Engineer: The target is a glutaredoxin family protein from Bradyrhizobium: MYASTSSRSGYRPHVGEIVVYGSRWCGITMMVRRHLDRAGVPYRFVDWDTYPQVRDQLEWLAGGRIGSPTVTVGGQVLVQPSLRELDWALTRAGYR

The starting antibody Fv, numbered sequentially along each chain, is: VH: QVQLVQSGAEVKKPGASVKVSCKASGYTFTNHLLHWVRQAPGQGLEWMGRISALLNIRKYAPRLQDRVTMTRDTSTSTVYMELSSLRSEDTAVYYCARAGGRDGYGMDVWGQGTTVTVSS VL: DVVMTQSPLSLPVTLGQPASISCKSSQSLLDSKGRNSLNWFQQRPGQSPRRLIYKVSNRASGVPDRFSGSGSGTDFTLKISRVEAEDVGVYYCMQASPKSSTFGQGTRLEIK

In silico complex, binder last:
């Protein structure tokens, strides 16, 4: 459940560490955003159709995979995560 | 002409921290990832981690992840590496290196290196 | 973790003769898009490393054509067709991936 501590050497997650990248009108992206909204998890949305350099770097970081949404959580890049995968990543990063 | 210019040499005691800077010039800073690599005297190269300047996303070598922090400042085109809880084994030359272009492969430009000496 | 193993670790060579350095990875270096990120670096005494080869066989800018890279799967080779005095230094192979980058142990090339 609670995994975060108030002080850790080497803490890498930072404020705004959850970002949802993708196409604004993608159904999967809307579902993921709705899930985060319902869970009360703060995040930023970045419409990567406006910023193709973002998509290009995310593709490389994900080992060549690309898809909307791509969610970053605590330095982890999740390409089109299932809601279960997303919840697990949130738990590891101390959000749930 | 692409350059990575690092901060000067440091001498530290065990248990202290060190923060090394790497200032980039001659290219669009946010278009590349930056790596940190260190080399102990007489030893090979050890990858410490990398940071995406654009996305502010980091990955650290597992051996170091509890002690290393990488940050960047896009307004000064500078990346920082901080290593805490220093030990004598951390005595090394610390390099920053730019990932090659859009392909993201390799380390096409290297800084001059920063010598960090940890001694009692 | 991908382990990169170089051989030989010490390579004395007569001027003008060829040299060959092997690098083996503990697992395939191909990503999901078929990209193979095996790199070679040269570090001359007292200097920062410089890139020689990227993507197995592509020479970096300014690298003489006597340097060539080859390989597939887990076995990779750097060749110098005719060693010159300026080639003295330590050579490293490196795999680069989004998860990590790992270097071989280094091969020290010397003129005998």
């Amino acid at each position: 459940m609670y995994a975060s501590t108030s002080s850790r050497s080497g803490y890498r997650p930072h404020v705004g560490e959850i970002v949802v990248y993708g196409s604004r009108w993608c159904g999967i992206t809307m579902m993921v955003r709705r899930h985060l909204d319902r869970a009360g998890v703060p995040y930023r949305f970045v419409d990567w159709d406006t910023y193709p350099q973002v998509r290009d770097q995310l593709e490389w970081l994900a080992g060549g995979r690309i898809g909307s949404p791509t969610v970053t959580v605590g330095g982890q890049v999740l390409v089109q995560p299932s809601l279960r995968e997303l919840d697990w990543a949130l738990t590891r990063a101390g959000y749930r | 002409q692409v350059q990575l210019v690092q901060s000067g040499a440091e001498v530290k005691k065990p248990g202290a921290s060190v923060k090394v800077s790497c200032k980039a010039s001659g290219y669009t800073f946010t278009n590349h990832l930056l790596h940190w690599v260190r080399q102990a005297p007489g030893q090979g190269l050890e990858w410490m981690g990398r940071i995406s300047a654009l996305l502010n996303i980091r990955k650290y070598a597992p051996r170091l992840q509890d002690r290393v922090t990488m940050t960047r400042d896009t307004s000064t085109s500078t990346v920082y590496m901080e290593l805490s809880s220093l030990r004598s084994e951390d005595t090394a030359v610390y390099y920053c290196a730019r990932a090659g272009g859009r392909d993201g492969y390799g380390m096409d430009v290297w800084g001059q290196g920063t010598t960090v000496t940890v001694s009692s | 973790d991908v382990v990169m193993t170089q051989s030989p670790l010490s390579l004395p060579v007569t001027l003008g003769q060829p040299a060959s350095i092997s690098c083996k990875s503990s697992q395939s270096l191909l990503d999901s898009k078929g990209r193979n990120s095996l790199n070679w670096f040269q570090q001359r005494p007292g200097q920062s490393p410089r890139r020689l080869i990227y993507k197995v066989s592509n020479r970096a800018s300014g690298v003489p054509d006597r340097f060539s890279g080859s390989g597939s799967g887990t076995d990779f080779t750097l060749k110098i067709s005719r060693v010159e005095a300026e080639d003295v230094g330590v050579y490293y192979c490196m795999q680069a991936s989004p998860k990590s980058s790992t270097f071989g142990q280094g091969t020290r090339l010397e003129i005998k």

Where do they meet?

Analyst: Mainly along the target's helical stretch from Gln53 to Leu61, together with its strand residue Tyr21 and loop residues Gly63 and Gly64. All structures and binding changes here come from computation rather than laboratory measurement.

Engineer: Characterise the binding outcome of heavy-chain Ser52 to Asp with Asp103 to Glu.

Analyst: Predicted binding is essentially unchanged, so the starting design remains the current lead. In CDR-H2, Ser52 hydrogen-bonds to target Gln57, whereas Asp only grazes it. Heavy-chain position 103 makes no lasting contact either way. Heavy-chain Leu54 loses target Gln53 while heavy-chain Arg50 gains target Trp60, which may offset the losses.

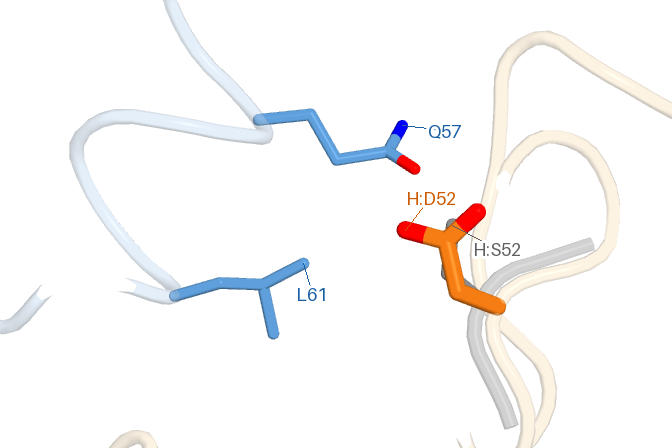
Heavy-chain Ser52 to Asp beside target Gln57 and Leu61, with the old side chain gray, the new one orange and target residues blue. The close-ups each come from a single predicted structure, whose polar contacts are dashed; a bond that most other predictions lack is treated as absent in the text.

Engineer: Classify heavy-chain Ile57 to Tyr with Gly104 to Met: affinity-enhancing, affinity-reducing or neutral?

Analyst: Strongly affinity-reducing, by prediction. In the current lead, heavy-chain Ile57 rests against target Thr72, and Gly104 in CDR-H3 brushes target Trp60. Both edits add bulk, but the candidate cannot be placed reliably, so crowding is only a guess.

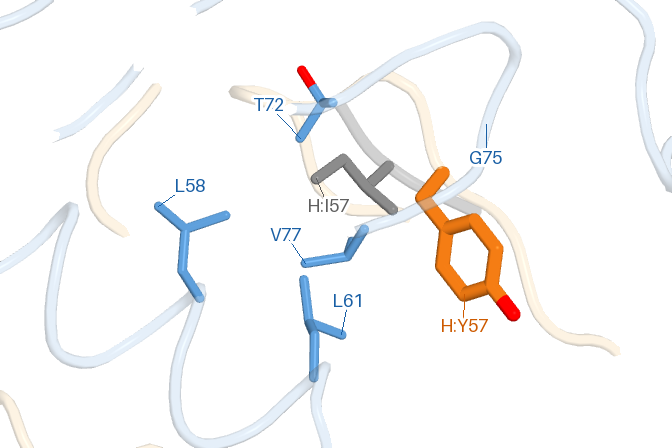
Heavy-chain Ile57 to Tyr, with target Leu61, Thr72, Gly75 and Val77.

Engineer: Quick sanity check on light-chain Ser32 to Glu with Pro98 to Tyr: gain, loss or wash?

Analyst: A predicted wash. In CDR-L1, position 32 trades a hydrogen bond to the target's Gly63 backbone for contact with its Arg65. In CDR-L3, Tyr98 keeps target Leu61 but exchanges target Trp60 for Ala62 and Gly63. The trades appear to balance.

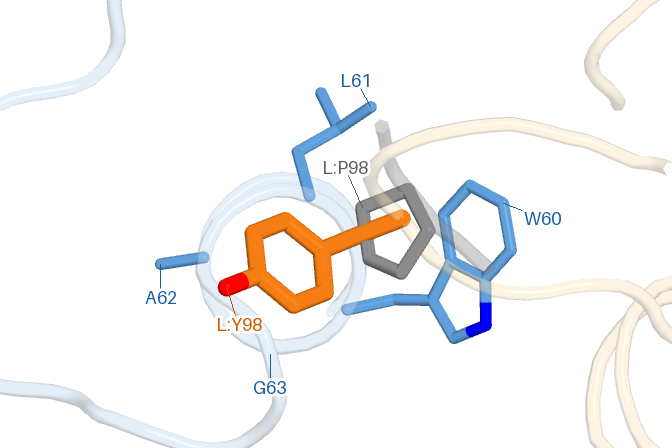
Light-chain Pro98 to Tyr, with target Trp60 through Gly63.

Engineer: Does the candidate with heavy-chain Ile57 to Tyr and Arg58 to Glu hold on more tightly?

Analyst: Seemingly not; its modelled grip loosens. The tyrosine meets target Leu61, Gly75 and Val77 and hydrogen-bonds to that glycine's backbone, while the glutamate finds no steady partner. The pose shifts, however. Although heavy-chain Arg50 gains target Trp60, heavy-chain Leu55 loses target Gln57 and light-chain Ser32 loses its hydrogen bond. The new contacts may not repay that disruption.

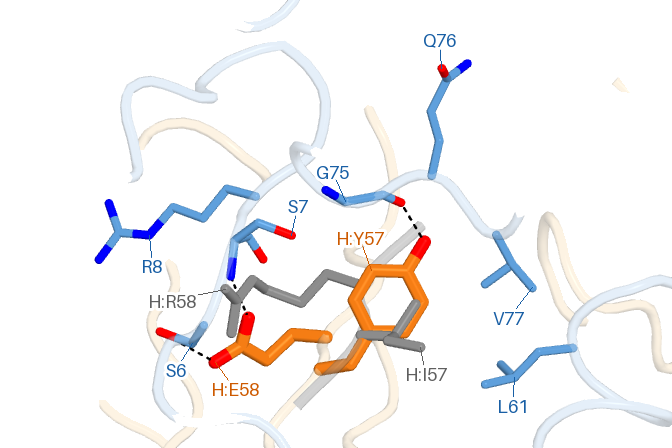
Heavy-chain Ile57 to Tyr and Arg58 to Glu, with target residues including Leu61, Gly75 and Val77.

Engineer: How does binding fare with light-chain Pro98 to Phe alone?

Analyst: It is predicted to stay about level. Like tyrosine, phenylalanine leaves target Trp60 and lies along target Leu61, Ala62 and Gly63, while heavy-chain Arg50 picks up the tryptophan. An aromatic ring seems tolerated here without being an advantage.

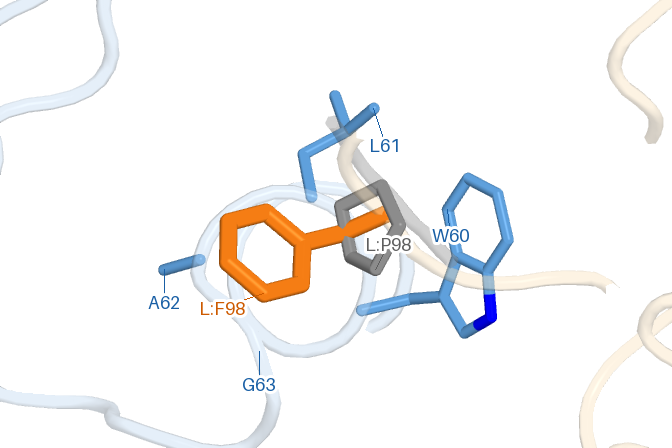
Light-chain Pro98 to Phe, with target Trp60 through Gly63.

Engineer: How would you classify heavy-chain Arg50 to Leu with Leu55 to Lys?

Analyst: As sharply reducing predicted affinity. Heavy-chain Arg50 only skims the target, but heavy-chain Leu55 nestles among target Tyr21, Val54, Gln57 and Leu58. Burying a charge in that largely hydrophobic patch is probably costly, though no dependable pose emerges and neither edit is isolated.

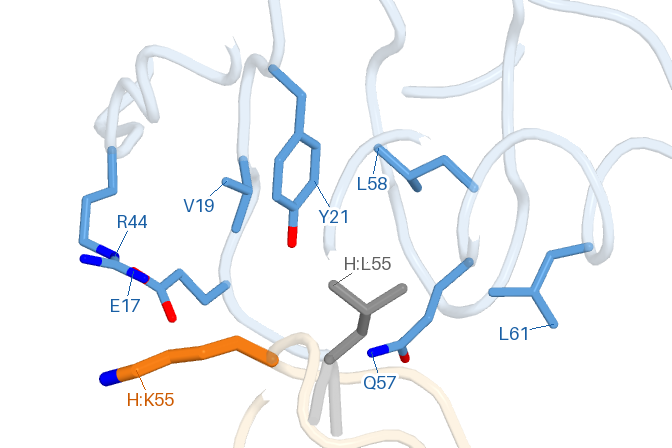
Heavy-chain Leu55 to Lys, with target residues including Tyr21, Gln57 and Leu58.

Engineer: Heavy-chain Thr30 to Leu with Tyr105 to Trp: gain, loss or wash?

Analyst: A predicted gain, and this candidate becomes the current lead. Position 30 in CDR-H1 keeps its hydrogen bond to target Gln57, made through the backbone. In CDR-H3, the larger ring of Trp105 retains target Trp60 and also reaches target Gln57. That may help, but the result belongs to the pair.

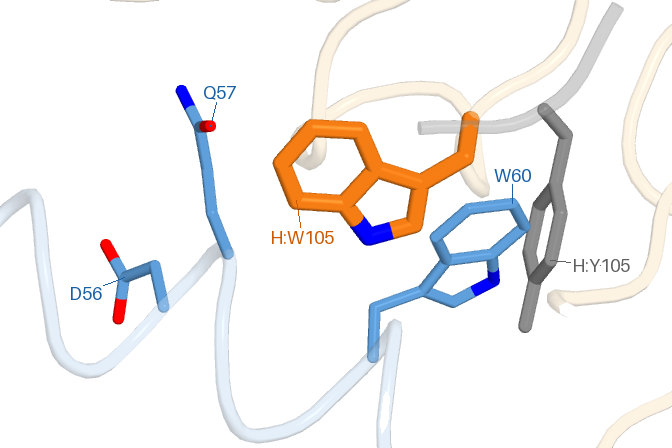
Heavy-chain Tyr105 to Trp, with target Asp56, Gln57 and Trp60.

Engineer: Is the hold tighter with heavy-chain Leu54 to Asp and light-chain Lys33 to Asn?

Analyst: Seemingly not; the predicted hold weakens. The leucine covers target Gln53, Val54 and Gln57, where aspartate makes only glancing contact. The lysine forms a salt bridge with target Glu59, which neutral asparagine cannot replace. Either loss could account for the decline.

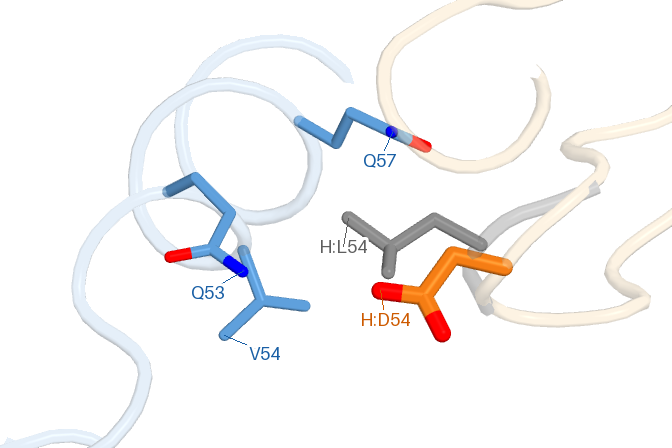
Heavy-chain Leu54 to Asp, with target Gln53, Val54 and Gln57.

Engineer: Characterise heavy-chain Asn31 to Tyr with Leu33 to Asn.

Analyst: Severely impaired binding is predicted. In the current lead's CDR-H1, Asn31 sits at the fringe of the interface, while Leu33 leans on target Trp60. Giving that ring a polar neighbour may remove useful hydrophobic contact, but the candidate's placement is too uncertain to tell.

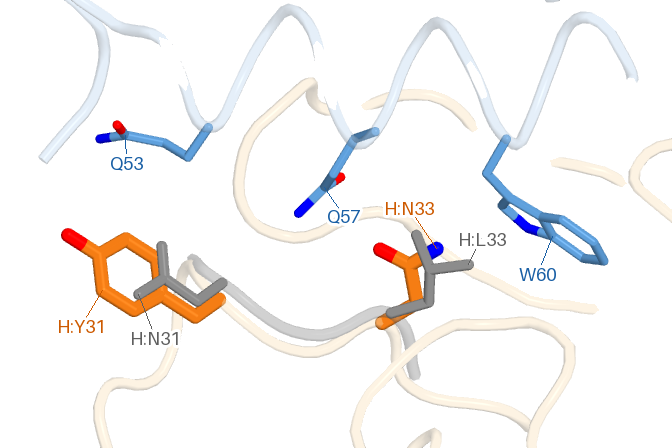
Heavy-chain Asn31 to Tyr and Leu33 to Asn, with target Gln53, Gln57 and Trp60.

Engineer: Is heavy-chain Ile57 to Asn with light-chain Pro98 to Lys enhancing, reducing or neutral?

Analyst: It greatly reduces computed affinity. Asparagine swaps packing against target Gly75 for a hydrogen bond to the target's Gly74 backbone. Lysine hardly reaches target Trp60, where proline fits against both that ring and target Leu61. Heavy-chain Trp105 also loses target Gln57. One hydrogen bond seems poor compensation for so much packing.

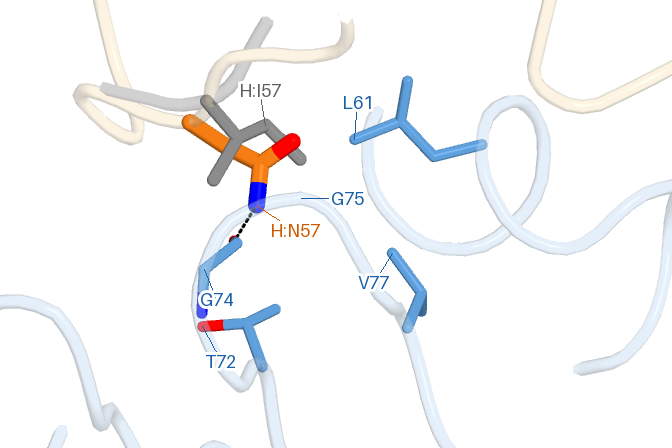
Heavy-chain Ile57 to Asn, with target Leu61, Gly74, Gly75 and Val77.

Engineer: Quick check on heavy-chain Leu55 to Ser with light-chain Pro98 to Met: which way does it go?

Analyst: A large predicted loss, with no trustworthy pose. Serine is probably too small and polar for the patch around target Tyr21 and Leu58. Light-chain position 98 tolerates aromatic rings, which casts suspicion on the serine without clearing the methionine.

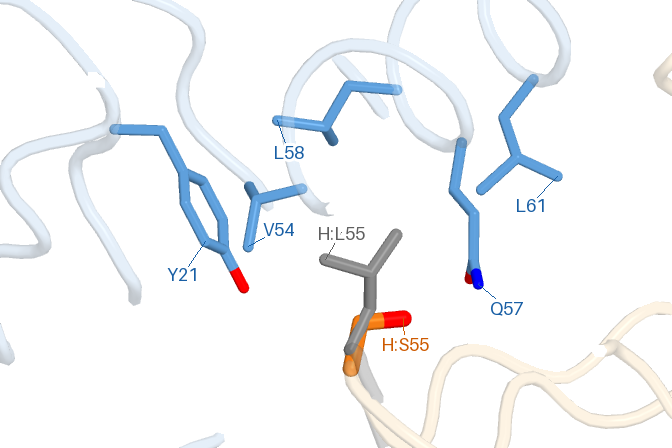
Heavy-chain Leu55 to Ser laid onto the earlier design's pose, with target Tyr21, Val54, Gln57 and Leu58.

Engineer: Does heavy-chain Leu54 to Thr with Leu55 to Tyr tighten the grip?

Analyst: Apparently not; the modelled grip is far looser. These CDR-H2 leucines together cover the target's Tyr21, Gln53, Val54, Gln57 and Leu58, and their replacements yield no convincing arrangement. With lysine, serine and tyrosine all appearing in poor candidates, heavy-chain position 55 seems to favor leucine's shape and nonpolarity, although each comes with another edit.

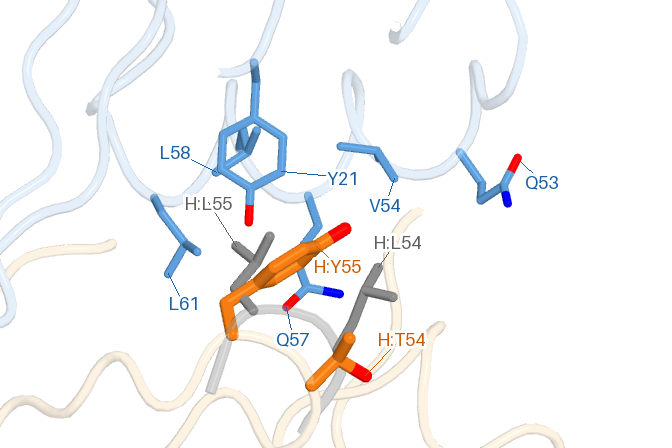
Heavy-chain Leu54 to Thr and Leu55 to Tyr, with target Tyr21, Val54, Gln57 and Leu58.

Engineer: What is the binding outcome of light-chain Arg35 to Asn with Ala96 to Asn?

Analyst: Improved binding is predicted, and both edits join the current lead. Light-chain position 35 gives up a faint contact with target Gly64. In CDR-L3, Asn96 settles against target Trp60, which alanine scarcely reaches, and heavy-chain Arg50 engages the same ring. Enclosing it more fully is a plausible reason, though the edits' shares are unknown.

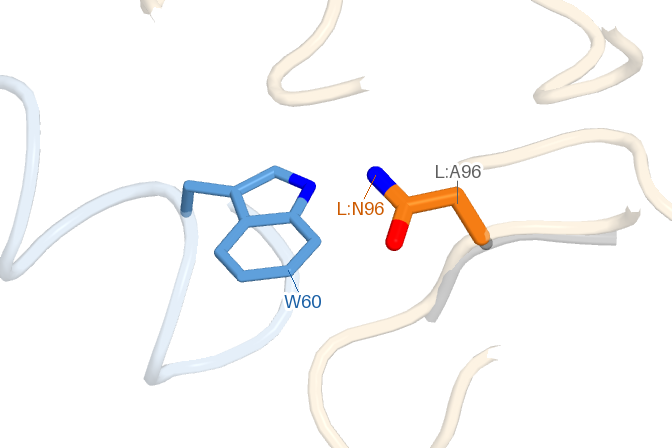
Light-chain Ala96 to Asn, with target Trp60.

Engineer: Classify heavy-chain Trp105 to Tyr with light-chain Asn96 to Asp.

Analyst: Affinity-reducing, as modelled. Heavy-chain Trp105 now spans target Asp56, Gln57 and Trp60, and light-chain Asn96 also presses on that last ring. Both replacements merely brush it. New contacts from heavy-chain Asn31 and Leu33 to target Gln57 apparently fail to compensate.

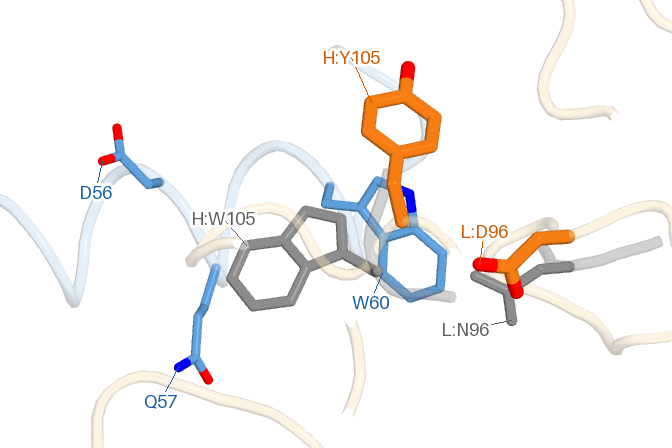
Heavy-chain Trp105 to Tyr and light-chain Asn96 to Asp, with target Asp56, Gln57 and Trp60.

Engineer: Gain, loss or wash for heavy-chain Trp105 to Thr with light-chain Ser32 to Ala?

Analyst: A computed wash, so the current lead stands. Threonine loses the tryptophan's contacts, while light-chain Ser32 is already marginal in this lead. Heavy-chain Leu33 gains target Gln57, and heavy-chain Asp103 forms a backbone hydrogen bond to target Trp60. Neighbours can seemingly make up for the missing ring.

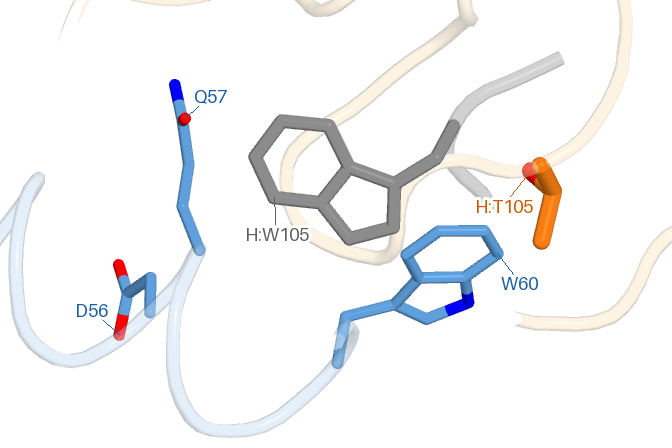
Heavy-chain Trp105 to Thr, with target Asp56, Gln57 and Trp60.

Engineer: Does heavy-chain Leu33 to Val with Trp105 to Tyr hold the target more firmly?

Analyst: Seemingly not; its expected grip slackens. Tyrosine keeps target Gln57 and Trp60 but loses target Asp56. The shorter valine lets go of target Trp60 and only skims target Gln57, suggesting that reach matters at heavy-chain position 33.

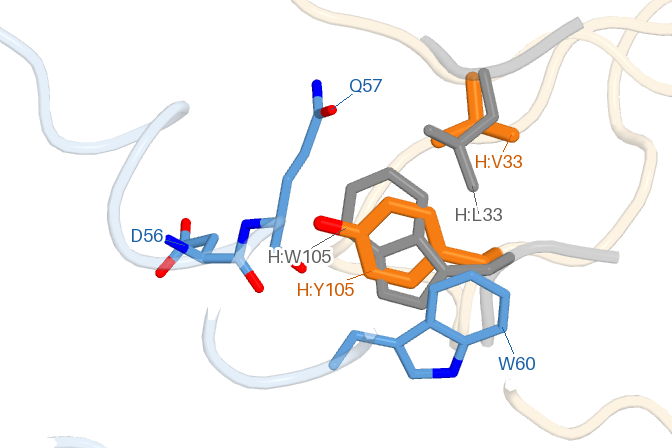
Heavy-chain Leu33 to Val and Trp105 to Tyr, with target Asp56, Gln57 and Trp60.

Engineer: Characterise heavy-chain Leu30 to Thr with Trp105 to Tyr.

Analyst: Predicted binding is roughly unchanged, and the current lead stays. The backbone hydrogen bond to target Gln57 survives, and tyrosine still meets target Gln57 and Trp60. The contacts don't explain why undoing an earlier gain costs so little. Still, it implicates light-chain Asp96 and heavy-chain Val33 in the losses they share with this tyrosine.

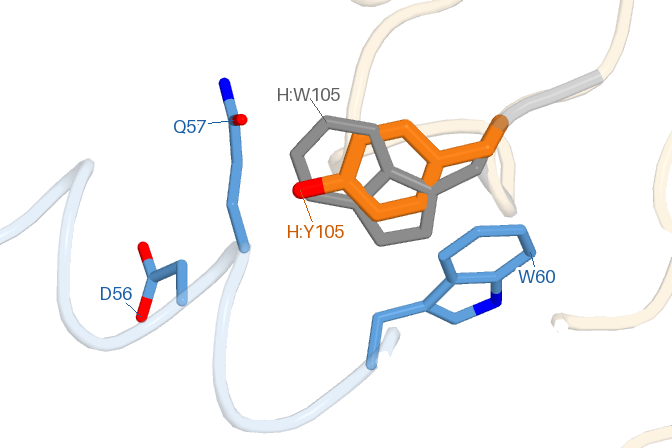
Heavy-chain Trp105 to Tyr, with target Asp56, Gln57 and Trp60.

Engineer: Is heavy-chain Leu33 to Phe affinity-enhancing, affinity-reducing or neutral?

Analyst: Affinity-enhancing, by prediction, and it is carried forward. Where leucine contacts only target Trp60, phenylalanine spans target Gln57, Trp60 and Leu61. This edit stands alone and earns the credit, probably because its broad nonpolar ring covers more of the helix.

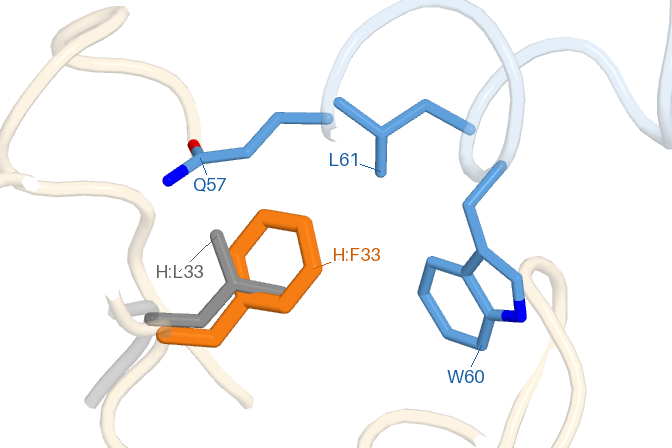
Heavy-chain Leu33 to Phe, with target Gln57, Trp60 and Leu61.

Engineer: Which design comes out best overall?

Analyst: The one carrying heavy-chain Thr30 to Leu, Leu33 to Phe and Tyr105 to Trp, plus light-chain Arg35 to Asn and Ala96 to Asn. Its interface is confidently modelled, and its predicted binding is far better than the start's. Its sequence is: VH: QVQLVQSGAEVKKPGASVKVSCKASGYTFLNHFLHWVRQAPGQGLEWMGRISALLNIRKYAPRLQDRVTMTRDTSTSTVYMELSSLRSEDTAVYYCARAGGRDGWGMDVWGQGTTVTVSS VL: DVVMTQSPLSLPVTLGQPASISCKSSQSLLDSKGNNSLNWFQQRPGQSPRRLIYKVSNRASGVPDRFSGSGSGTDFTLKISRVEAEDVGVYYCMQNSPKSSTFGQGTRLEIK

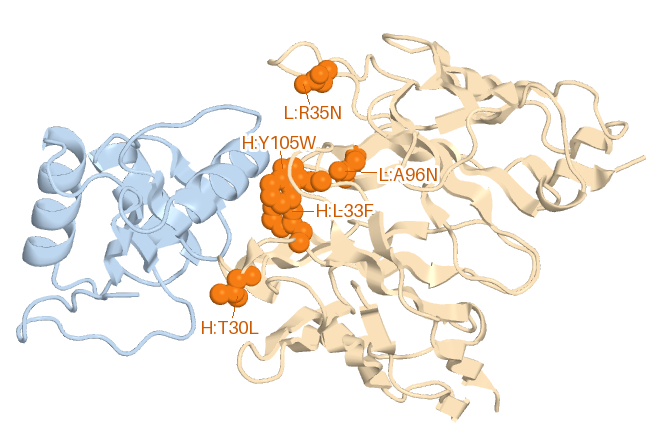
The whole final complex, with the target pale blue, the binder pale orange and side chains that differ from the start as orange spheres.

Engineer: What does this target want from a binder?

Analyst: The predictions favor close packing around target Trp60 and Leu61. The clearest evidence is for a large hydrophobic side chain at heavy-chain position 33, with phenylalanine the best tried. Heavy-chain Arg50 and Trp105 and light-chain Asn96 and Pro98 complete the enclosure, though the tryptophan and proline are replaceable in some candidates.

They also favor aliphatic side chains in CDR-H2: Leu54 and Leu55 on the patch around target Val54, and Ile57 beside target Leu61 and Gly75. Among polar contacts, heavy-chain Ser52 and the heavy-chain Leu30 backbone hydrogen-bond to target Gln57, light-chain Ser32 bonds to target Gly63, and positively charged light-chain Lys33 pairs with target Glu59.

With the caution that paired edits blur the blame, the predictions argue against smaller or polar residues at heavy-chain 33, polar or charged ones at heavy-chain 54, 55 and 57, tyrosine at heavy-chain 55 or 57, and aspartate at light-chain 96 or lysine at light-chain 98.